# Fitting an antibody to the helical surface of YdgT

This site on YdgT, a transcription modulator from Enterobacteriaceae, mixes aliphatic and aromatic side chains with amides and charges of both signs. A binder must cover the greasy parts while finding partners for the polar groups it buries.

Target sequence: MTVLDYLLKFRKVSSLDNLEKLYDHLNYSLTNTEELINMYRAADHRRAELVSGGRLYDVGQVPKSVWRFVQ

Starting antibody Fv: VH: EVQLVESGGGLVQPGGSLRLSCAASGYSSRGNEFHWVRQAPGKGLEWVARVRTLGEETSYNQKFKGRFTLSVDNSKNTAYLQMNSLRAEDTAVYYCARLNLLWWGQGTLVTVSS VL: DIQMTQSPSSLSASVGDRVTITCRSSQSLIDPNGKSSLHWYQQKPGKAPKLLIYTASTLNSGVPSRFSGSGSGTDFTLTISSLQPEDFATYFCSQDVQPIFTFGQGTKVEIK

The two are predicted to dock like this:
């Protein structure tokens, strides 16, 4: 699955709490390096969206200013 | 900003024991495995062990033949490397890494010397 | 046991040079997804390694486009198209197709 594929899975949830539950499940179940890296990037992207009031960004288009709130 | 912080390194005499810790923090810090990788002065990278955080499955480099034991405390997002019967050739910087090796700590130095 | 052999062990180069490093494995690194589980790392003196390329040819985020990886199965190449001052480092290949990791012995790239 690509970064976008994982991002679309994460976009099915609307809270940070539910995002972290889905992240924890995927993080424990995946073993392939490429899948994990793609999943990790999608999770961070979705964290950025949720801390921006749920605002959606295309992959690679999260503004630098938003990343300050993803900690 | 993922941080991996190793601790517990230092000077120890041959035959001694040392326990290294690796604490993970920050967003995306929770990986599915912890690894230890070591590097002797002027030498290459040597994989030591890994532990999956689910089900405590471990794998070891056979070179260490039961002298080293890796464990994890998931409640603290922390891995431990117990090193026993240390020898001079175990002198190295020990790095903690989360698997698929996006994240590395800065390392902790272990010196085994009389 | 999968053994990883890098060539050369060291090289001297000038800024602007094209640099090629090879990595060979004793067994195929093709994973169940048909991808090669071969990764490249850069390590500067006194620093931890950094992931450059994963799955033979995919650049990690933030890695300059002058870095590229190629190869499949057992034979792999890391290329730096135009060497920059910050690229003087040691480069390692690694495999994780098995539940154990192995690294190549490293290739030191030094300023000429």
């Amino acid at each position: 699955m690509t970064v976008l594929d994982y991002l679309l899975k994460f976009r099915k949830v609307s809270s940070l709490d539910n995002l972290e539950k889905l992240y924890d499940h995927l993080n424990y179940s995946l073993t392939n390096t490429e899948e994990l890296i793609n999943m990790y990037r999608a999770a961070d992207h979705r964290r950025a969206e949720l801390v921006s009031g749920g605002r959606l960004y295309d992959v690679g288009q999260v503004p630098k200013s938003v990343w300050r709130f993803v900690q | 900003e993922v941080q991996l912080v190793e601790s517990g390194g230092g000077l120890v005499q041959p035959g001694g024991s040392l326990r290294l810790s690796c604490a993970a923090s920050g967003y995306s810090s929770r990986g599915n495995e912890f690894h230890w990788v070591r590097q002797a002065p002027g030498k290459g990278l040597e994989w030591v062990a890994r532990v999956r955080t689910l089900g405590e499955e471990t794998s070891y480099n056979q070179k260490f033949k039961g002298r080293f034991t890796l464990s994890v405390d998931n409640s603290k997002n922390t891995a431990y490397l117990q090193m026993n019967s240390l020898r001079a050739e175990d002198t190295a910087v020990y790095y903690c890494a989360r698997l698929n090796l996006l994240w590395w700590g800065q390392g902790t130095l272990v010196t085994v010397s009389s | 046991d999968i053994q990883m052999t890098q060539s050369p062990s060291s090289l001297s180069a000038s800024v602007g040079d094209r640099v090629t490093i090879t990595c060979r494995s004793s067994q195929s690194l093709i994973d169940p997804n048909g991808k090669s589980s071969l990764h490249w790392y850069q390590q500067k003196p006194g620093k931890a390694p950094k992931l450059l390329i994963y799955t033979a040819s995919t650049l990690n985020s933030g890695v300059p486009s002058r870095f590229s990886g190629s190869g499949s199965g057992t034979d792999f190449t890391l290329t730096i198209s135009s060497l920059q001052p910050e690229d003087f480092a040691t480069y390692f290949c690694s495999q994780d197709v098995q539940p154990i990791f192995t690294f190549g012995q490293g290739t030191k790239v030094e300023i000429k």

H: and L: mark the antibody's heavy and light chains, each numbered sequentially; unprefixed residues belong to YdgT. All structures and binding changes here are computed, and none is confirmed by experiment. Each mutant is made from, and compared with, the current lead.

## 1. H:G31E

Problem: H:Gly31 in CDR-H1 grazes Asn27 and Tyr40. Is glutamate a gain, a loss or a wash?

Solution: A predicted loss. No reliable pose emerges, but a charged side chain may not fit where glycine sits.

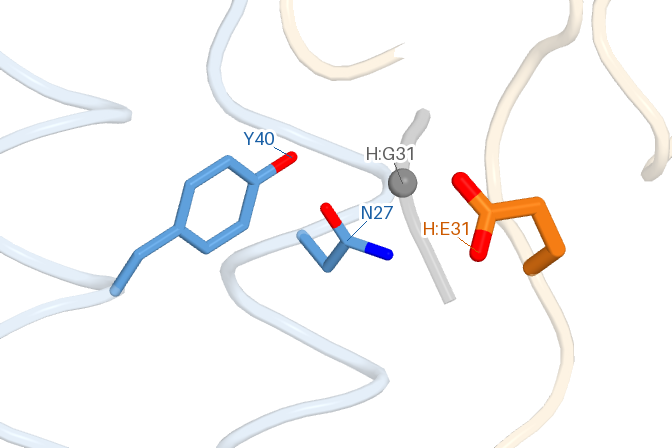
H:G31E overlaid on the earlier pose, with the old residue gray, the new orange, and target Asn27 and Tyr40 blue. Each close-up shows one of several predicted models, with close polar atoms joined by dashes; some don't hold up in repeat predictions, and the text doesn't count them.

## 2. H:R52A and L:S61T

Problem: H:Arg52 in CDR-H2 hydrogen-bonds to the Tyr28 backbone, and L:Ser61 in CDR-L2 brushes Arg41. Should we expect alanine and threonine to boost binding?

Solution: No, expect a decline. The pose is uncertain; losing arginine's hydrogen bond is a plausible cause, though neither substitution is tested alone.

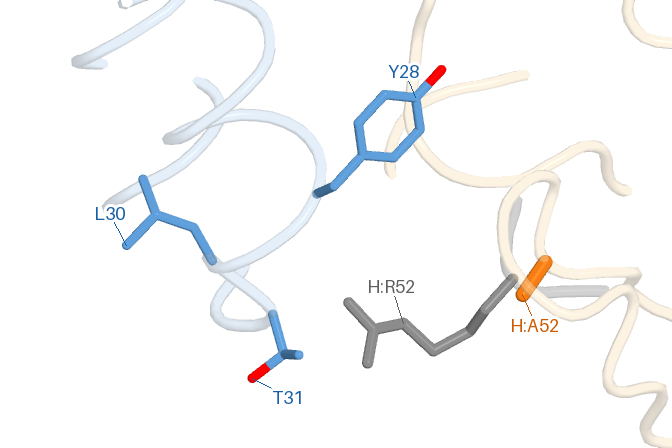
H:R52A near Tyr28, Leu30 and Thr31.

## 3. H:T53A and L:N60D

Problem: H:Thr53 in CDR-H2 makes no lasting contact, while L:Asn60 in CDR-L2 hydrogen-bonds to Arg41. Could alanine and aspartate tighten binding?

Solution: No, predicted binding falls. Aspartate looks like a natural partner for Arg41, and without a dependable pose the decline is unexplained.

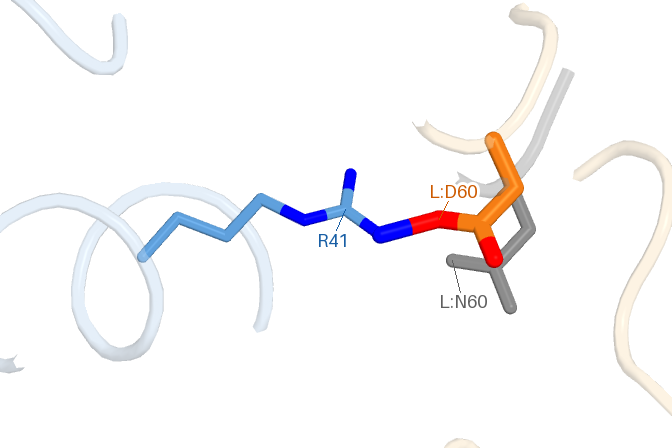
L:N60D beside Arg41.

## 4. H:L102A and L:P99L

Problem: Neither H:Leu102 in CDR-H3 nor L:Pro99 in CDR-L3 steadily touches YdgT. With alanine and leucine, is binding stronger or weaker?

Solution: Much stronger, by prediction, and this mutant becomes the current lead. H:Ala102 rests against Ile37, and nearby H:Leu99 gains contact with Leu36 and Ile37. L:Leu99 only skims Thr31, and L:Asn60 loses its bond to Arg41. The smaller alanine may let CDR-H3 settle onto the hydrophobic patch, although either substitution could contribute.

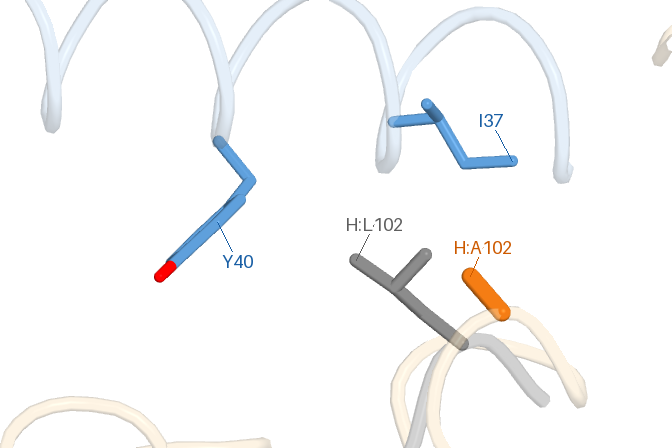
H:L102A with Ile37 and Tyr40.

## 5. H:N100Y and L:T55L

Problem: H:Asn100 in CDR-H3 hydrogen-bonds to Thr33 and the Thr31 backbone; L:Thr55 in CDR-L2 lies against Glu34. Are tyrosine and leucine gain-of-affinity substitutions?

Solution: No, computed affinity drops sharply, with no trustworthy pose. Tyrosine may crowd a snug polar site, and leucine may be a poor neighbour for a carboxylate.

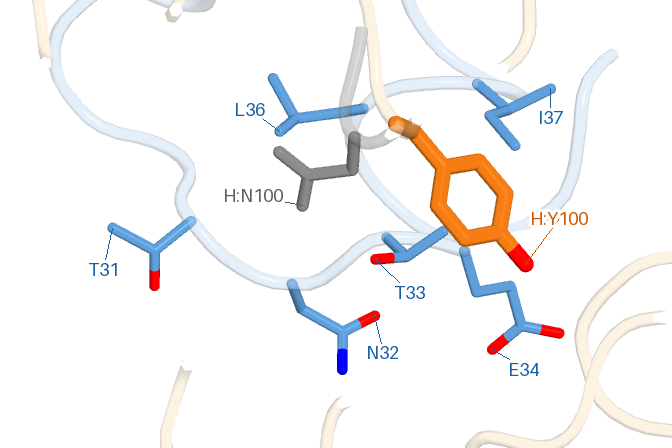
H:N100Y overlaid on the earlier pose near Thr31, Thr33 and Leu36.

## 6. H:R30W and L:L99M

Problem: H:Arg30 in CDR-H1 forms salt bridges with Glu20 and Asp24 and a backbone hydrogen bond to Asn27, but lies near positively charged Arg47. L:Leu99 skims Thr31. How do tryptophan and methionine rate?

Solution: Very harmful, the model suggests. H:Trp30 meets Asp44 and bonds through its backbone to Tyr23, while L:Met99 only grazes Thr31. L:Tyr54 gains contact with Thr33 but loses its Asn38 bond, and H:Ala102 and H:Trp103 leave Ile37 and Tyr40. The bulky indole may shift the antibody off that patch.

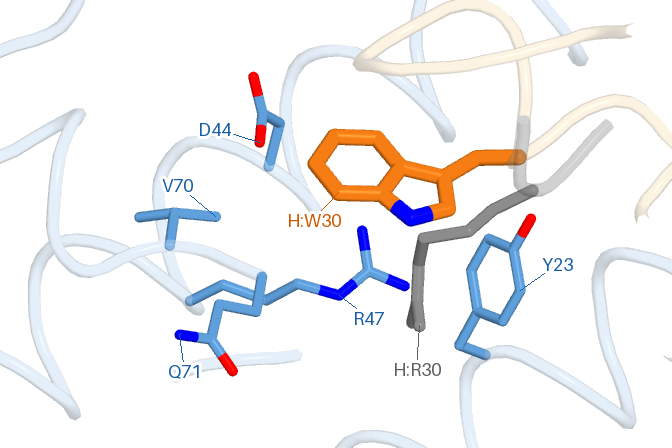
H:R30W near Tyr23, Asp44 and Arg47, with the old binder overlaid on the new pose.

## 7. H:L99I and L:Y54E

Problem: H:Leu99 covers Leu36, Ile37 and Tyr40. Framework residue L:Tyr54 lies against Glu34, Ile37 and Asn38, hydrogen-bonding to Asn38 and Arg41. Isoleucine and glutamate: gain, loss or wash?

Solution: A large predicted loss, with the pose unresolved. Glutamate removes the ring and may repel Glu34, while isoleucine's branching could disturb packing.

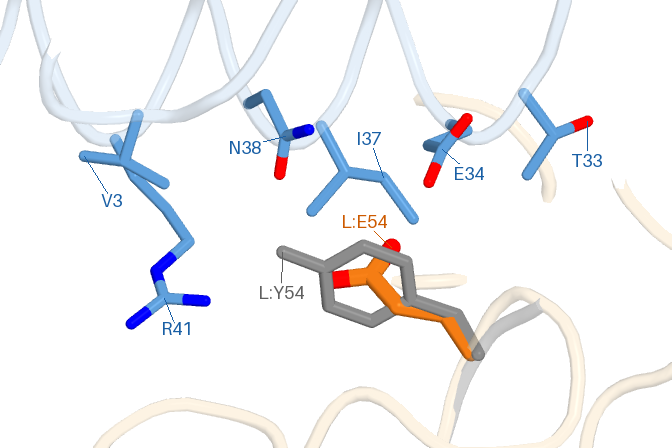
L:Y54E overlaid on the earlier pose near Glu34, Ile37, Asn38 and Arg41.

## 8. H:R52W and L:L59Q

Problem: H:Arg52 hydrogen-bonds to the Tyr28 backbone, and the backbone of L:Leu59 in CDR-L2 bonds to Arg41. Should tryptophan and glutamine boost binding?

Solution: No, expect a steep decline. H:Trp52 merely brushes Thr31, and L:Gln59 has no stable contact. H:Arg30 also loses its Glu20 bridge, and H:Leu99 its Ile37 contact. Giving up hydrogen bonds on both chains probably loosens the fit.

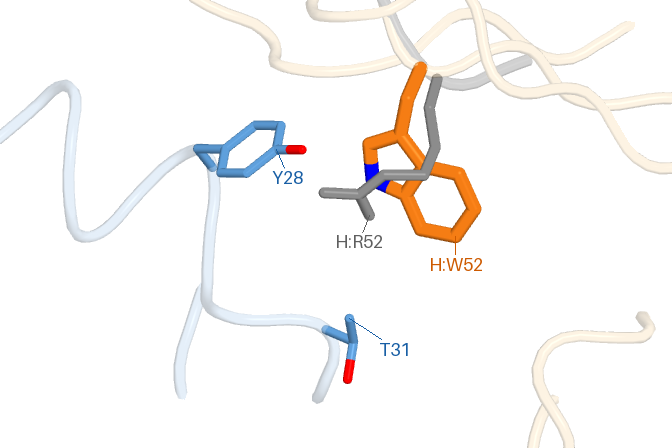
H:R52W with Tyr28 and Thr31.

## 9. L:D31L and L:L99Q

Problem: L:Asp31 in CDR-L1 hydrogen-bonds to Asn32, and L:Leu99 skims Thr31. Could leucine and glutamine strengthen binding?

Solution: No, predicted binding stays about level, and the current lead is kept. L:Leu31 hardly reaches Asn32, but L:Gln99 bonds to the Thr31 backbone, and packing appears elsewhere at Asp24, Glu34 and Arg47. Gains and losses may cancel.

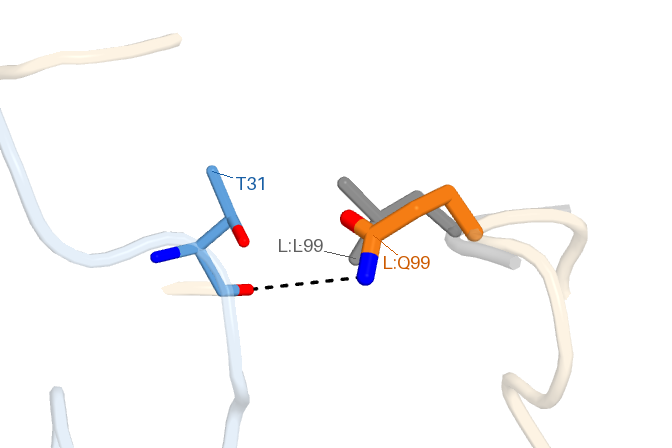
L:L99Q beside Thr31.

## 10. H:R30K and L:T55N

Problem: H:Arg30 pairs with Glu20 and Asp24, and L:Thr55 touches Glu34. With lysine and asparagine, is binding stronger or weaker?

Solution: Much weaker in the prediction. Charge and polarity are preserved, and no credible pose is available to explain the drop.

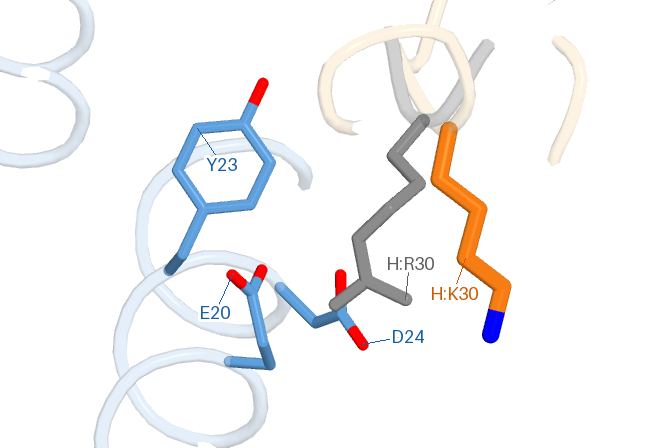
H:R30K overlaid on the earlier pose near Glu20, Tyr23 and Asp24.

## 11. H:N32K

Problem: H:Asn32 in CDR-H1 nestles against Asn27 and hydrogen-bonds to the backbones of Asn27 and Leu30. Is lysine a gain-of-affinity substitution?

Solution: No, modelled affinity falls greatly. The pose is uncertain, but a long, charged lysine probably cannot reproduce the short amide's bonding geometry.

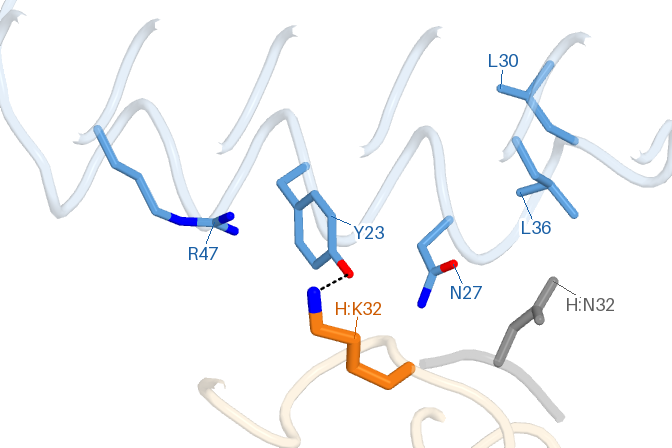
H:N32K near Asn27, Leu30 and Arg47.

## 12. H:R30K and L:Y54L

Problem: H:Arg30 bridges Glu20 and Asp24, while L:Tyr54 spans Glu34, Ile37, Asn38 and Arg41. How do lysine and leucine rate?

Solution: Very harmful, by prediction, and no convincing pose results. Leucine cannot supply tyrosine's hydrogen bonds, which may matter. However, H:R30K also appears in mutant 10, so the blame cannot be divided.

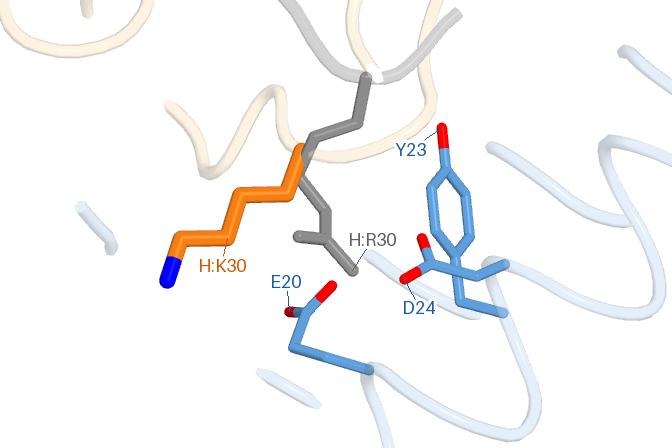
H:R30K with Glu20, Tyr23 and Asp24.

## 13. L:N60Y and L:L99H

Problem: L:Asn60 now only brushes Ile37 and Arg41, as L:Leu99 does Thr31. Tyrosine and histidine: gain, loss or wash?

Solution: A predicted gain, and both join the current lead. L:Tyr60 lies across Ile37 and Arg41, L:His99 sits against Thr31, and L:Ser61 gains a hydrogen bond to Arg41. The rings seem to turn glancing contacts into fuller packing, though their separate shares are unknown.

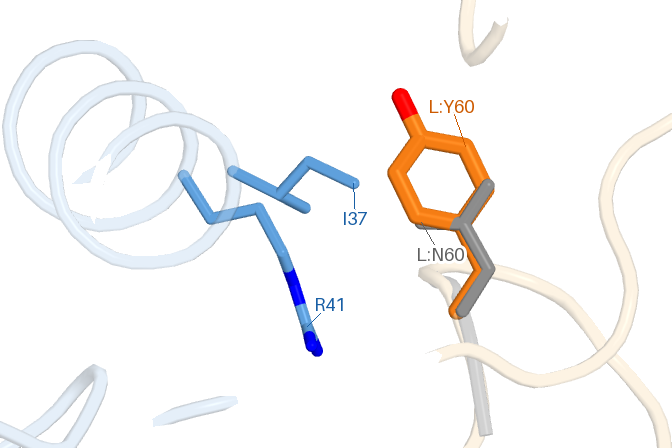
L:N60Y with Ile37 and Arg41.

## 14. H:W103Y and L:Y54I

Problem: H:Trp103 in CDR-H3 leans on Tyr40; L:Tyr54 covers Glu34 and Ile37 and bonds to Asn38 and Arg41. Should we expect a boost from tyrosine and isoleucine?

Solution: No, expect a severe decline. The pose is unreliable, but losing the ring and hydroxyl of L:Tyr54 is a plausible cause, and H:Tyr103 may cover Tyr40 less well.

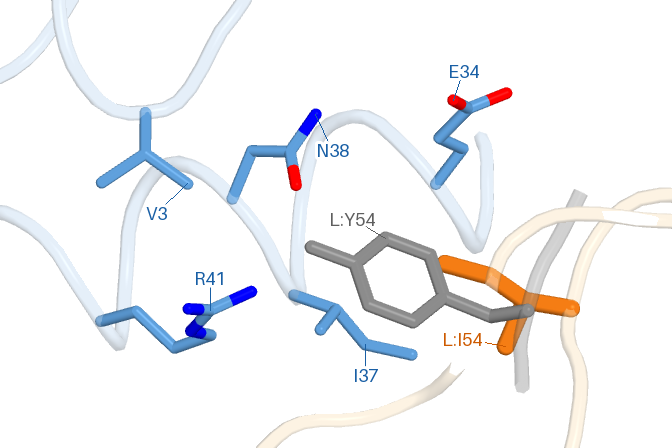
L:Y54I near Glu34, Ile37, Asn38 and Arg41.

## 15. H:R30V

Problem: H:Arg30 bridges Glu20 and Asp24, contacts Tyr23 and Asn27, and remains near Arg47. Could valine boost binding?

Solution: Yes, predicted binding improves, and the substitution is kept. H:Val30 settles against Tyr40. H:Ser28 now touches Tyr23 and hydrogen-bonds to Arg47, and the H:Ser29 backbone bonds to Tyr23. H:Asn100 loses its Thr31 bond, and L:His39 its Thr33 contact. Closer loop packing and relief of repulsion from Arg47 apparently outweigh the lost salt bridges.

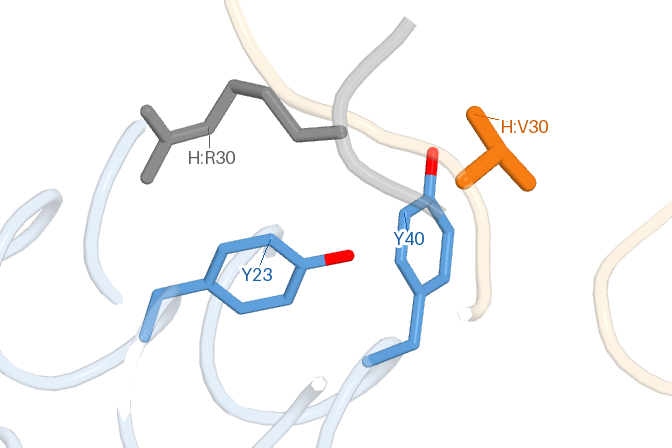
H:R30V near Tyr23 and Tyr40, with the old binder overlaid on the new pose.

## What YdgT wants from a binder

Mutant 15 is the best overall and is predicted to bind far better than the start. It carries H:R30V, H:L102A, L:N60Y and L:P99H.

Final sequence: VH: EVQLVESGGGLVQPGGSLRLSCAASGYSSVGNEFHWVRQAPGKGLEWVARVRTLGEETSYNQKFKGRFTLSVDNSKNTAYLQMNSLRAEDTAVYYCARLNLAWWGQGTLVTVSS VL: DIQMTQSPSSLSASVGDRVTITCRSSQSLIDPNGKSSLHWYQQKPGKAPKLLIYTASTLYSGVPSRFSGSGSGTDFTLTISSLQPEDFATYFCSQDVQHIFTFGQGTKVEIK

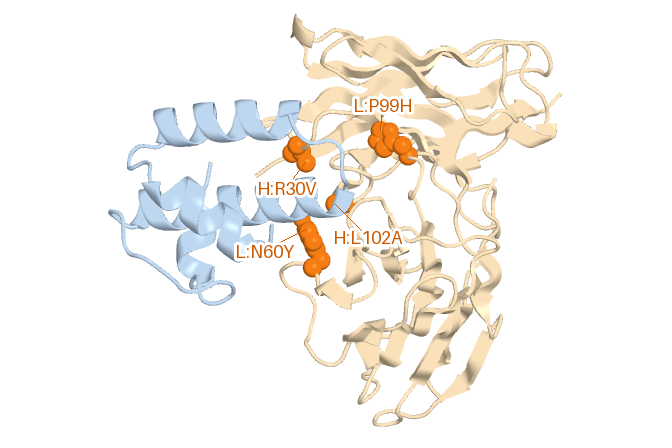
The final complex, with YdgT pale blue, the antibody pale orange and side chains that differ from the start as orange spheres.

The predictions favor hydrophobic cover for Leu36, Ile37 and Tyr40, supplied by H:Leu99 and H:Trp103 alongside compact H:Ala102 and H:Val30. They also favor rings on the light chain: L:Tyr54 and L:Tyr60 around Ile37 and Arg41, and L:His99 at Thr31.

Around this core, they favor keeping hydrogen-bonding side chains: H:Asn32 and H:Arg52 for the backbone at Asn27, Tyr28 and Leu30, and H:Asn100 for Thr33. Only heavy-chain positions 30, 31 and 32 are tested singly, so the other preferences are less certain.

The predictions argue against glutamate at H:Gly31, lysine at H:Asn32, and combinations that replace L:Tyr54 or put large aromatics at heavy-chain positions 30, 52 or 100. Avoid relying on charge pairing alone: at heavy-chain position 30, both lysine mutants fare poorly, while a small nonpolar valine is predicted to beat a salt-bridging arginine.